# Mutating a nanobody against UPF0434 protein YM304_28480

The target was UPF0434 protein YM304_28480, from Actinomycetota.

Target sequence: MTLSADLLSILACPDDHGPLYYIESESVLYNPRLTRTYAVRDGIPVMLIDEATTVDAAEHDRLMQIVESDGIAPTFAD

Starting nanobody, numbered sequentially along the chain: QVQLVETGGGLVQPGGSLRLSCTASGFLSSIGFVTWYRQAPGKQRELVAVIFIESGVANYTDSVRGRFTISRDNTKNMVYLQMNSLKPEDTAVYYCNVDMSDSWGQGTQVTVSS

This is the structural model for those sequences.
């Protein structure tokens, strides 16, 4: 099961309601503003604040390099 | 395997309201998310809303944001789409879907008369 472009285009962070980056190679939806990953397990986003992982600055930089190199657009424009 | 049945469609005047129901044949706790789609005659099926079952987080397309509310009741294995301020362009067959599966129900017809 693969997340469709239509579904991705409406996905927002459950905390700040802003756009996310779907980093398929890492199986996460990433919020760079809160430095928070939401897992995607078997194509199902885990949209729970309590199960999200906050990453440190080094991991943030790594994830954003993937976003840049793979040309990943946010789920929607602010 | 989860089977879904859509109900609650009907004929309504512009500005009116309807509540659609999506009944799941299993427990909602085994489902990641439920989507509502709609298909008007001669058009492609389009996404309307999504709800993530565990969190209750909901998202909507721009054309229905503020007018439609998707919700769930895990005790009844139900997902609802509350449709307010209905417009003729909302006329379509409405389908619910589980986890973007290839399985579709018969849908429920919503007709908003001009």
């Amino acid at each position: 099961m693969t997340l469709s472009a239509d579904l991705l285009s409406i996905l927002a962070c459950p905390d700040d309601h802003g756009p996310l980056y779907y980093i398929e190679s890492e199986s996460v939806l990433y919020n760079p503003r809160l430095t928070r990953t939401y897992a995607v397990r078997d194509g199902i986003p885990v949209m729970l604040i309590d199960e999200a992982t906050t990453v440190d600055a080094a991991e943030h930089d790594r994830l954003m390099q993937i976003v840049e190199s793979d040309g990943i657009a946010p789920t929607f424009a602010d | 395997q989860v089977q879904l049945v859509e109900t609650g469609g009907g004929l309504v005047q512009p500005g009116g309201s309807l509540r659609l129901s999506c009944t799941a044949s299993g427990f909602l706790s085994s489902i990641g998310f439920v989507t509502w789609y709609r298909q008007a005659p001669g058009k492609q099926r389009e996404l309307v809303a999504v709800i993530f079952i565990e969190s209750g987080v909901a998202n909507y397309t721009d054309s229905v944001r503020g007018r439609f509310t998707i919700s769930r009741d895990n005790t009844k294995n139900m997902v609802y789409l509350q449709m307010n301020s209905l417009k003729p362009e909302d006329t379509a067959v409405y389908y619910c879907n589980v986890d973007m599966s290839d399985s579709w129900g018969q849908g429920t017809q919503v007709t908003v008369s001009s």

All structures and binding effects described here were computed, and none was measured.

## 1. Positions 52 and 57

With valine in place of Phe52 and isoleucine in place of Val57, both in the nanobody's CDR2, the first variant scored far below the starting design, its parent. Phe52 had rested against target Leu11, Pro45 and Met47, and Val57 against Pro14. The variant had no reliable binding pose. Losing the ring may have left a hydrophobic gap, but the two mutations' effects could not be separated.

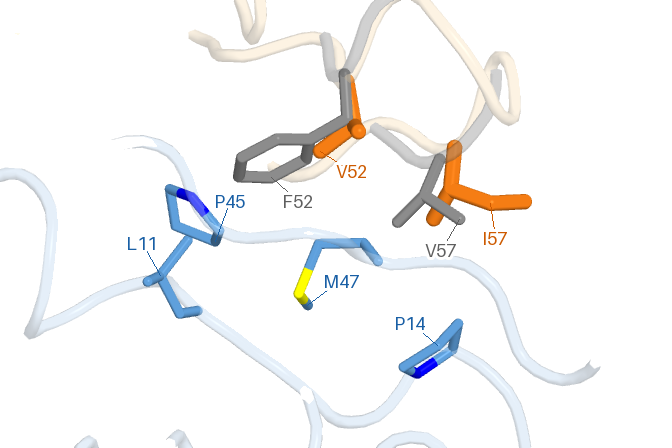
Valine in place of Phe52 and isoleucine in place of Val57, overlaid on the parent's pose near Leu11, Pro14, Pro45 and Met47, with old side chains gray, new ones orange and target residues blue. These views use one predicted model apiece and draw its polar contacts as dashes; the text goes by what most predictions agree on, which may be fewer bonds.

## 2. Position 33

Tryptophan in place of Phe33, in CDR1, underperformed in silico. The phenylalanine had contacted target Leu7, Ile44 and Pro45, whereas the variant could not be placed with confidence. The larger ring system may not have fitted.

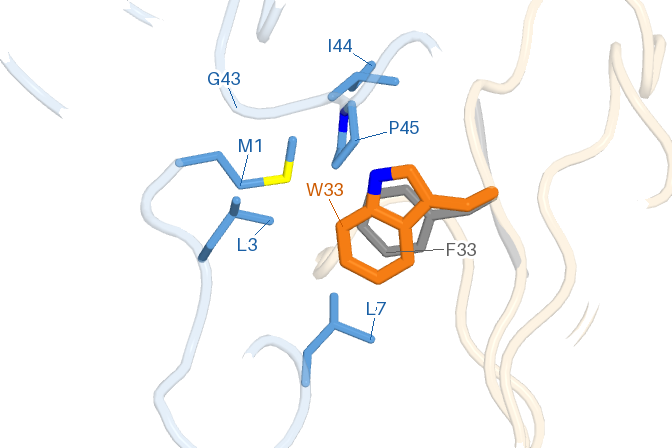
Tryptophan in place of Phe33, overlaid on the parent's pose near target Leu7, Ile44 and Pro45.

## 3. Position 33

Methionine in place of Phe33 improved the modelled interface, and this variant became the parent. Met33 kept target Leu7 and Ile44 but gave up Pro45, while binder Val50 lost touch with Ile10. A slim, flexible hydrophobic chain perhaps fitted here more comfortably than a rigid ring.

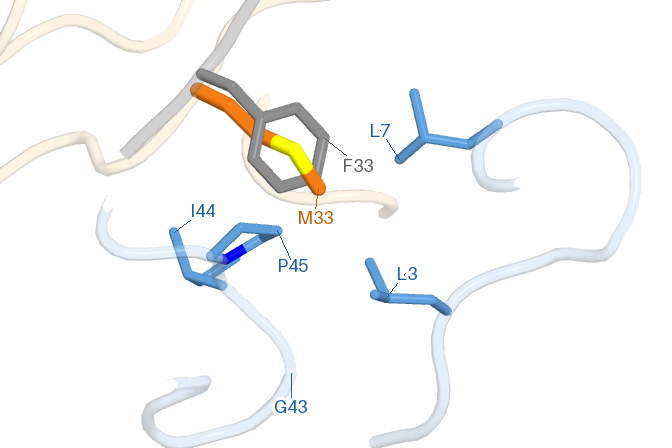
Methionine in place of Phe33, with target Leu7, Ile44 and Pro45.

## 4. Position 55

Phenylalanine in place of Ser55, in CDR2, ranked far lower than the parent. The serine had hydrogen-bonded to the backbone of target Met47 and nestled against Leu48. No dependable pose emerged with the ring, which added bulk and lacked a hydroxyl.

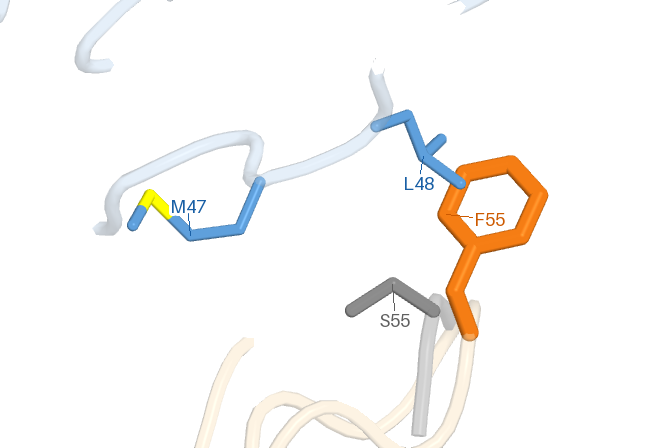
Phenylalanine in place of Ser55, overlaid on the parent's pose beside target Met47 and Leu48.

## 5. Position 55

A variant with tyrosine in place of Ser55 also ranked far worse, and its placement was again uncertain. Tyrosine has a hydroxyl, but holds it much farther out than serine does. Both results suggested that approaching the backbone of target Met47 called for a small residue.

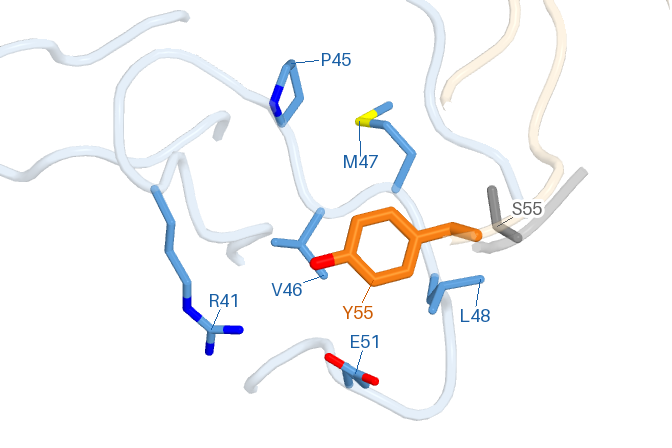
Tyrosine in place of Ser55, with target Pro45, Val46, Met47 and Leu48.

## 6. Positions 32 and 100

The modelled interface deteriorated with aspartate in place of Gly32 (CDR1) and threonine in place of Met100 (CDR3). Gly32 had only grazed target Ile44, while Asp32 pressed a charged side chain against that hydrophobic residue. Met100 had reached Leu3 and Leu7, but the shorter threonine merely brushed Met1. Binder Val57 also lost a contact with Met47. Either mutation could have been responsible.

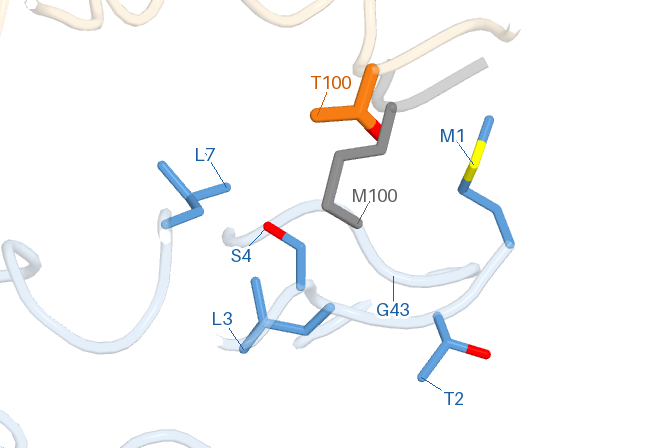
Threonine in place of Met100, with target Met1, Leu3 and Leu7.

## 7. Position 35

Aspartate in place of Thr35, in CDR1, scored below the parent. The threonine had lightly touched target Leu7, and the aspartate made no lasting contact. Binder Tyr37 gained a hydrogen bond to Asp6 and Asn59 met Leu11, but framework Leu47 lost Leu7 and Met100 lost Leu3. A charge so near the hydrophobic contact surface may have unsettled the packing.

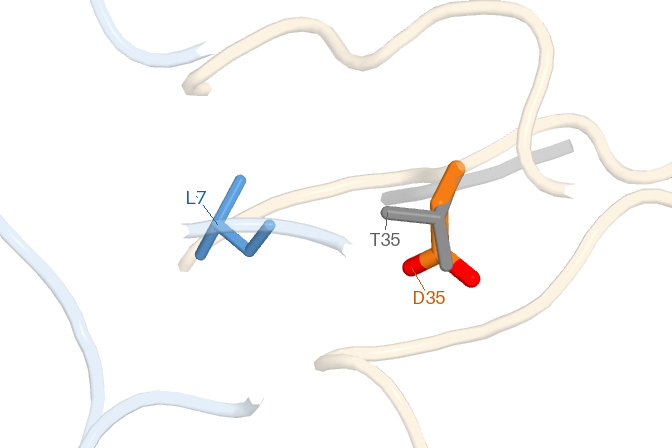
Aspartate in place of Thr35, with target Leu7.

## 8. Position 32

With leucine in place of Gly32, the variant underperformed by a wide margin in silico. Glycine's faint contact with target Ile44 gave way to an uncertain binding pose. Leucine would normally suit such a neighbor, so the loop may have needed glycine's small size or backbone freedom.

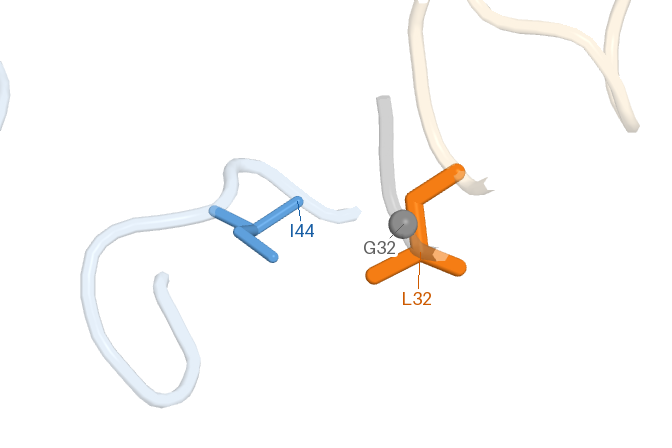
Leucine in place of Gly32, with target Ile44.

## 9. Position 99

Isoleucine in place of Asp99, in CDR3, ranked far lower. The aspartate had lain against target Ile44, but its hydrophobic replacement yielded no trustworthy pose. The old contact did not explain this, though an acidic group may have helped the short loop hold its shape.

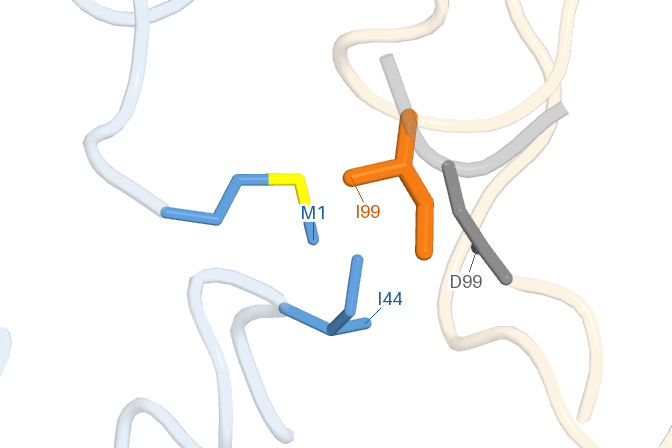
Isoleucine in place of Asp99, overlaid on the parent's pose near target Met1 and Ile44.

## 10. Position 50

Aspartate in place of Val50, in CDR2, ranked worse than the parent. Both residues contacted target Leu7. Binder Asn59 gained Leu11 and a hydrogen bond to the Ala12 backbone, while Met33 lost Ile44 and Leu47 lost Leu7. Shielding a carboxylate from water against a leucine probably cost more than the new contacts returned.

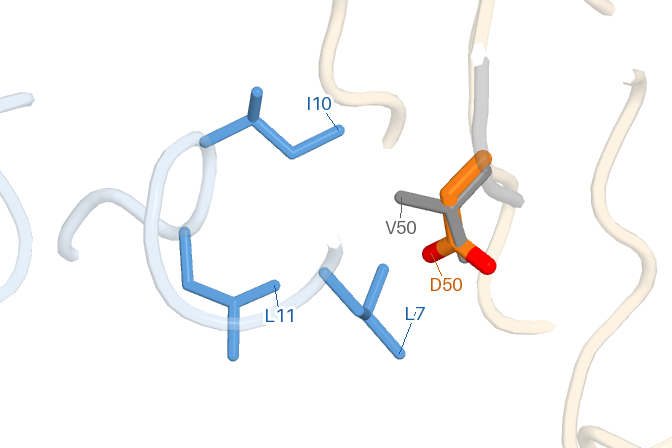
Aspartate in place of Val50, with target Leu7, Ile10 and Leu11.

## 11. Position 52

Tyrosine in place of Phe52 scored far below the parent. Phenylalanine had sat among target Leu11, Pro45 and Met47, and adding a single hydroxyl left the pose unresolved. That nonpolar patch may have offered the hydroxyl neither room nor a partner.

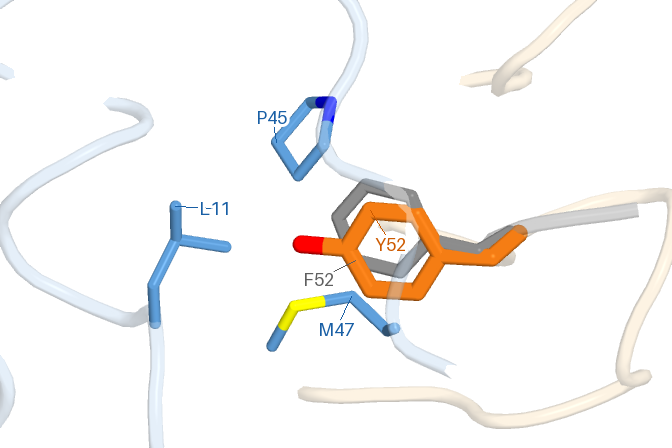
Tyrosine in place of Phe52, overlaid on the parent's pose among target Leu11, Pro45 and Met47.

## 12. Position 100

Glutamate in place of Met100 outperformed the parent in silico and was carried forward. Glu100 kept target Leu7 but let go of Leu3, and binder Asn59 gained a hydrogen bond to the Ala12 backbone. That bond had also appeared in the lower-ranked Asp50 variant, so the contacts did not fully explain the gain. Glutamate may have been long enough to touch Leu7 while leaving its charge in water.

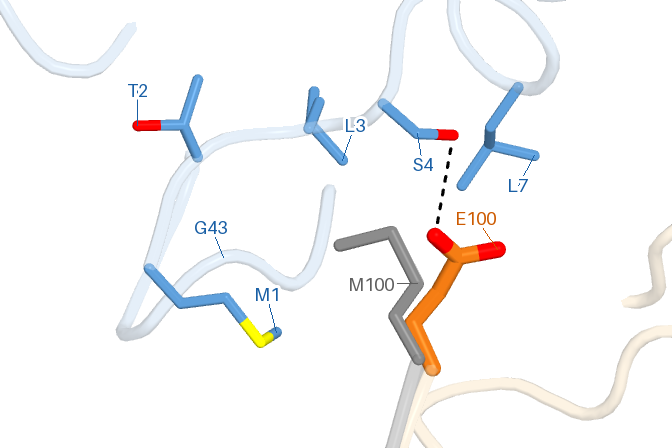
Glutamate in place of Met100, with target Met1, Leu3 and Leu7.

## 13. Position 59

With tyrosine in place of Asn59, in CDR2, the variant ranked higher and took over as parent. Tyr59 preserved the asparagine's contact with target Ile10 and its hydrogen bond to the Ala12 backbone, and added packing against Leu11, Ala12 and Met47. Binder Val57 lost Met47. Tyrosine seemed to supply both things this spot could use, a broad nonpolar face and a hydrogen-bonding group.

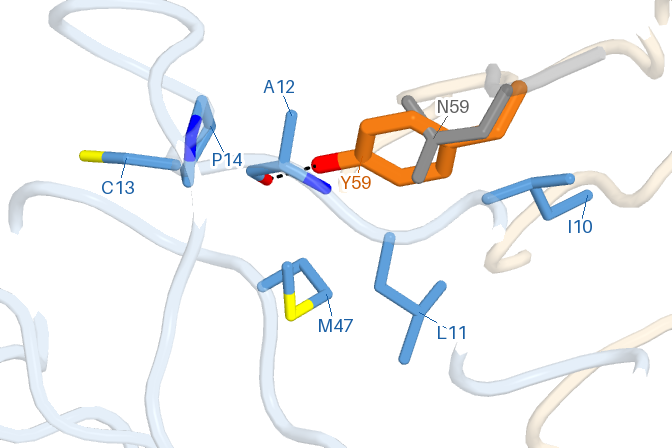
Tyrosine in place of Asn59, with target Ile10, Leu11, Ala12 and Met47.

## 14. Position 59

The modelled interface deteriorated sharply with tryptophan in place of Tyr59. The tyrosine's fit against target Ile10, Leu11, Ala12 and Met47 was replaced by a doubtful pose. Tryptophan is wider and holds its hydrogen-bond donor elsewhere, which may have put the Ala12 backbone out of reach.

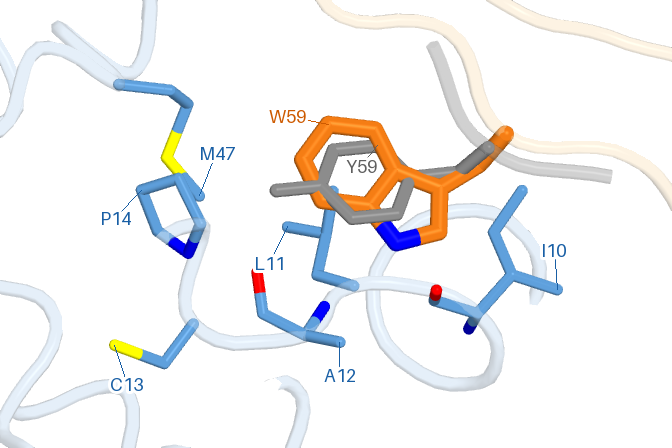
Tryptophan in place of Tyr59, with target Ile10, Leu11, Ala12 and Met47.

## 15. Position 52

Tyrosine in place of Phe52, now in the parent carrying Glu100 and Tyr59, again ranked far worse. This time the ring kept phenylalanine's contacts with target Leu11, Pro45 and Met47, so lost packing partners could not account for the drop. A poorly accommodated hydroxyl remained a plausible cause in both backgrounds.

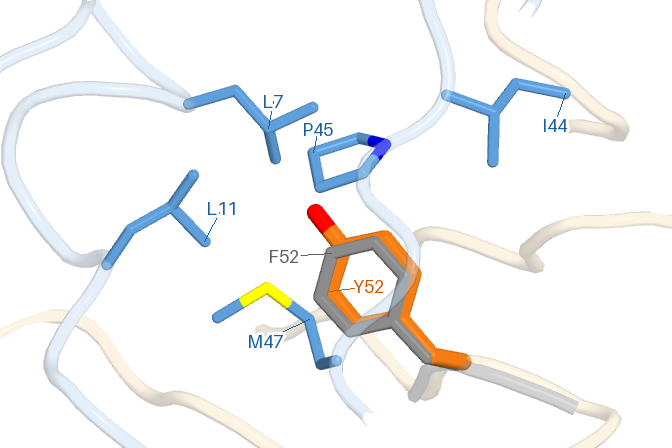
Tyrosine in place of Phe52, with target Leu11, Pro45 and Met47.

## 16. Positions 54 and 99

Arginine in place of Glu54 (CDR2), together with glutamate in place of Asp99, scored above the parent, and both were kept. Glu54 had sat close to the like-charged target Glu51. Arg54 formed a salt bridge with it and retained the contact with Leu48. Glu99 leaned on Ile44 as the aspartate had. Turning repulsion into attraction was an appealing explanation, but neither mutation was tested alone.

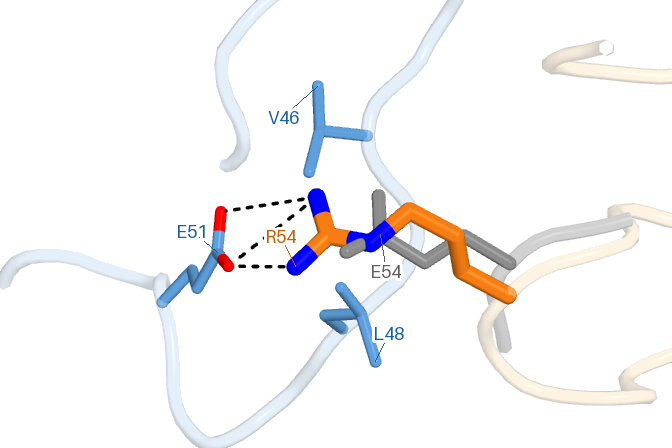
Arginine in place of Glu54, with target Val46, Leu48 and Glu51.

## The final design

That last variant was the best overall. It carried the mutations to Met33, Arg54, Tyr59, Glu99 and Glu100, ranked far higher than the starting nanobody in silico, and had a confidently predicted interface.

Final sequence: QVQLVETGGGLVQPGGSLRLSCTASGFLSSIGMVTWYRQAPGKQRELVAVIFIRSGVAYYTDSVRGRFTISRDNTKNMVYLQMNSLKPEDTAVYYCNVEESDSWGQGTQVTVSS

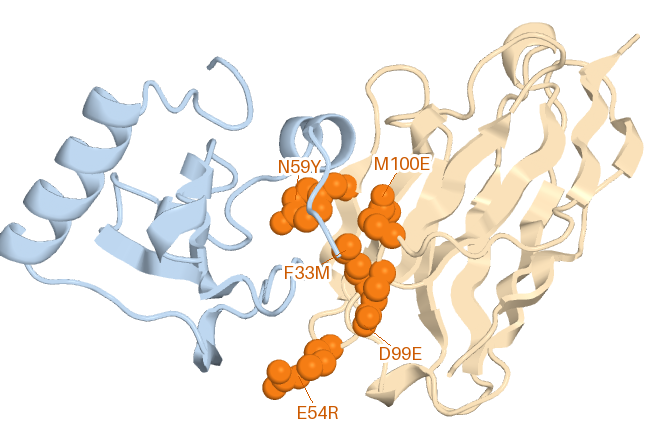
The final complex, with the target pale blue, the binder pale orange and the side chains that differ from the start as orange spheres.

## What the predictions favored

The target offered a largely hydrophobic surface, made of helical Leu7 and Ile10 and loop residues including Leu11, Pro14, Ile44, Pro45, Met47 and Leu48. The predictions favored covering it with closely fitted nonpolar side chains: binder Met33 on Leu7 and Ile44, Leu47 and Val50 on the helix, Phe52 among Leu11, Pro45 and Met47, and Val57 on Pro14.

Hydrogen bonds to the target's backbone came from a small serine at binder position 55, reaching Met47, and a tyrosine at 59, reaching Ala12. The best design also had a positive charge at 54, facing target Glu51, and glutamates at 99 and 100, touching Ile44 and Leu7. Of those charged mutations, only Glu100 was tested alone.

The predictions argued against tryptophan at binder position 33 or 59, aromatic rings at 55, tyrosine at 52 and aspartate at 35 or 50. They also favored leaving Gly32 alone and keeping 99 acidic, since hydrophobic replacements at both ranked far lower despite the neighboring target Ile44.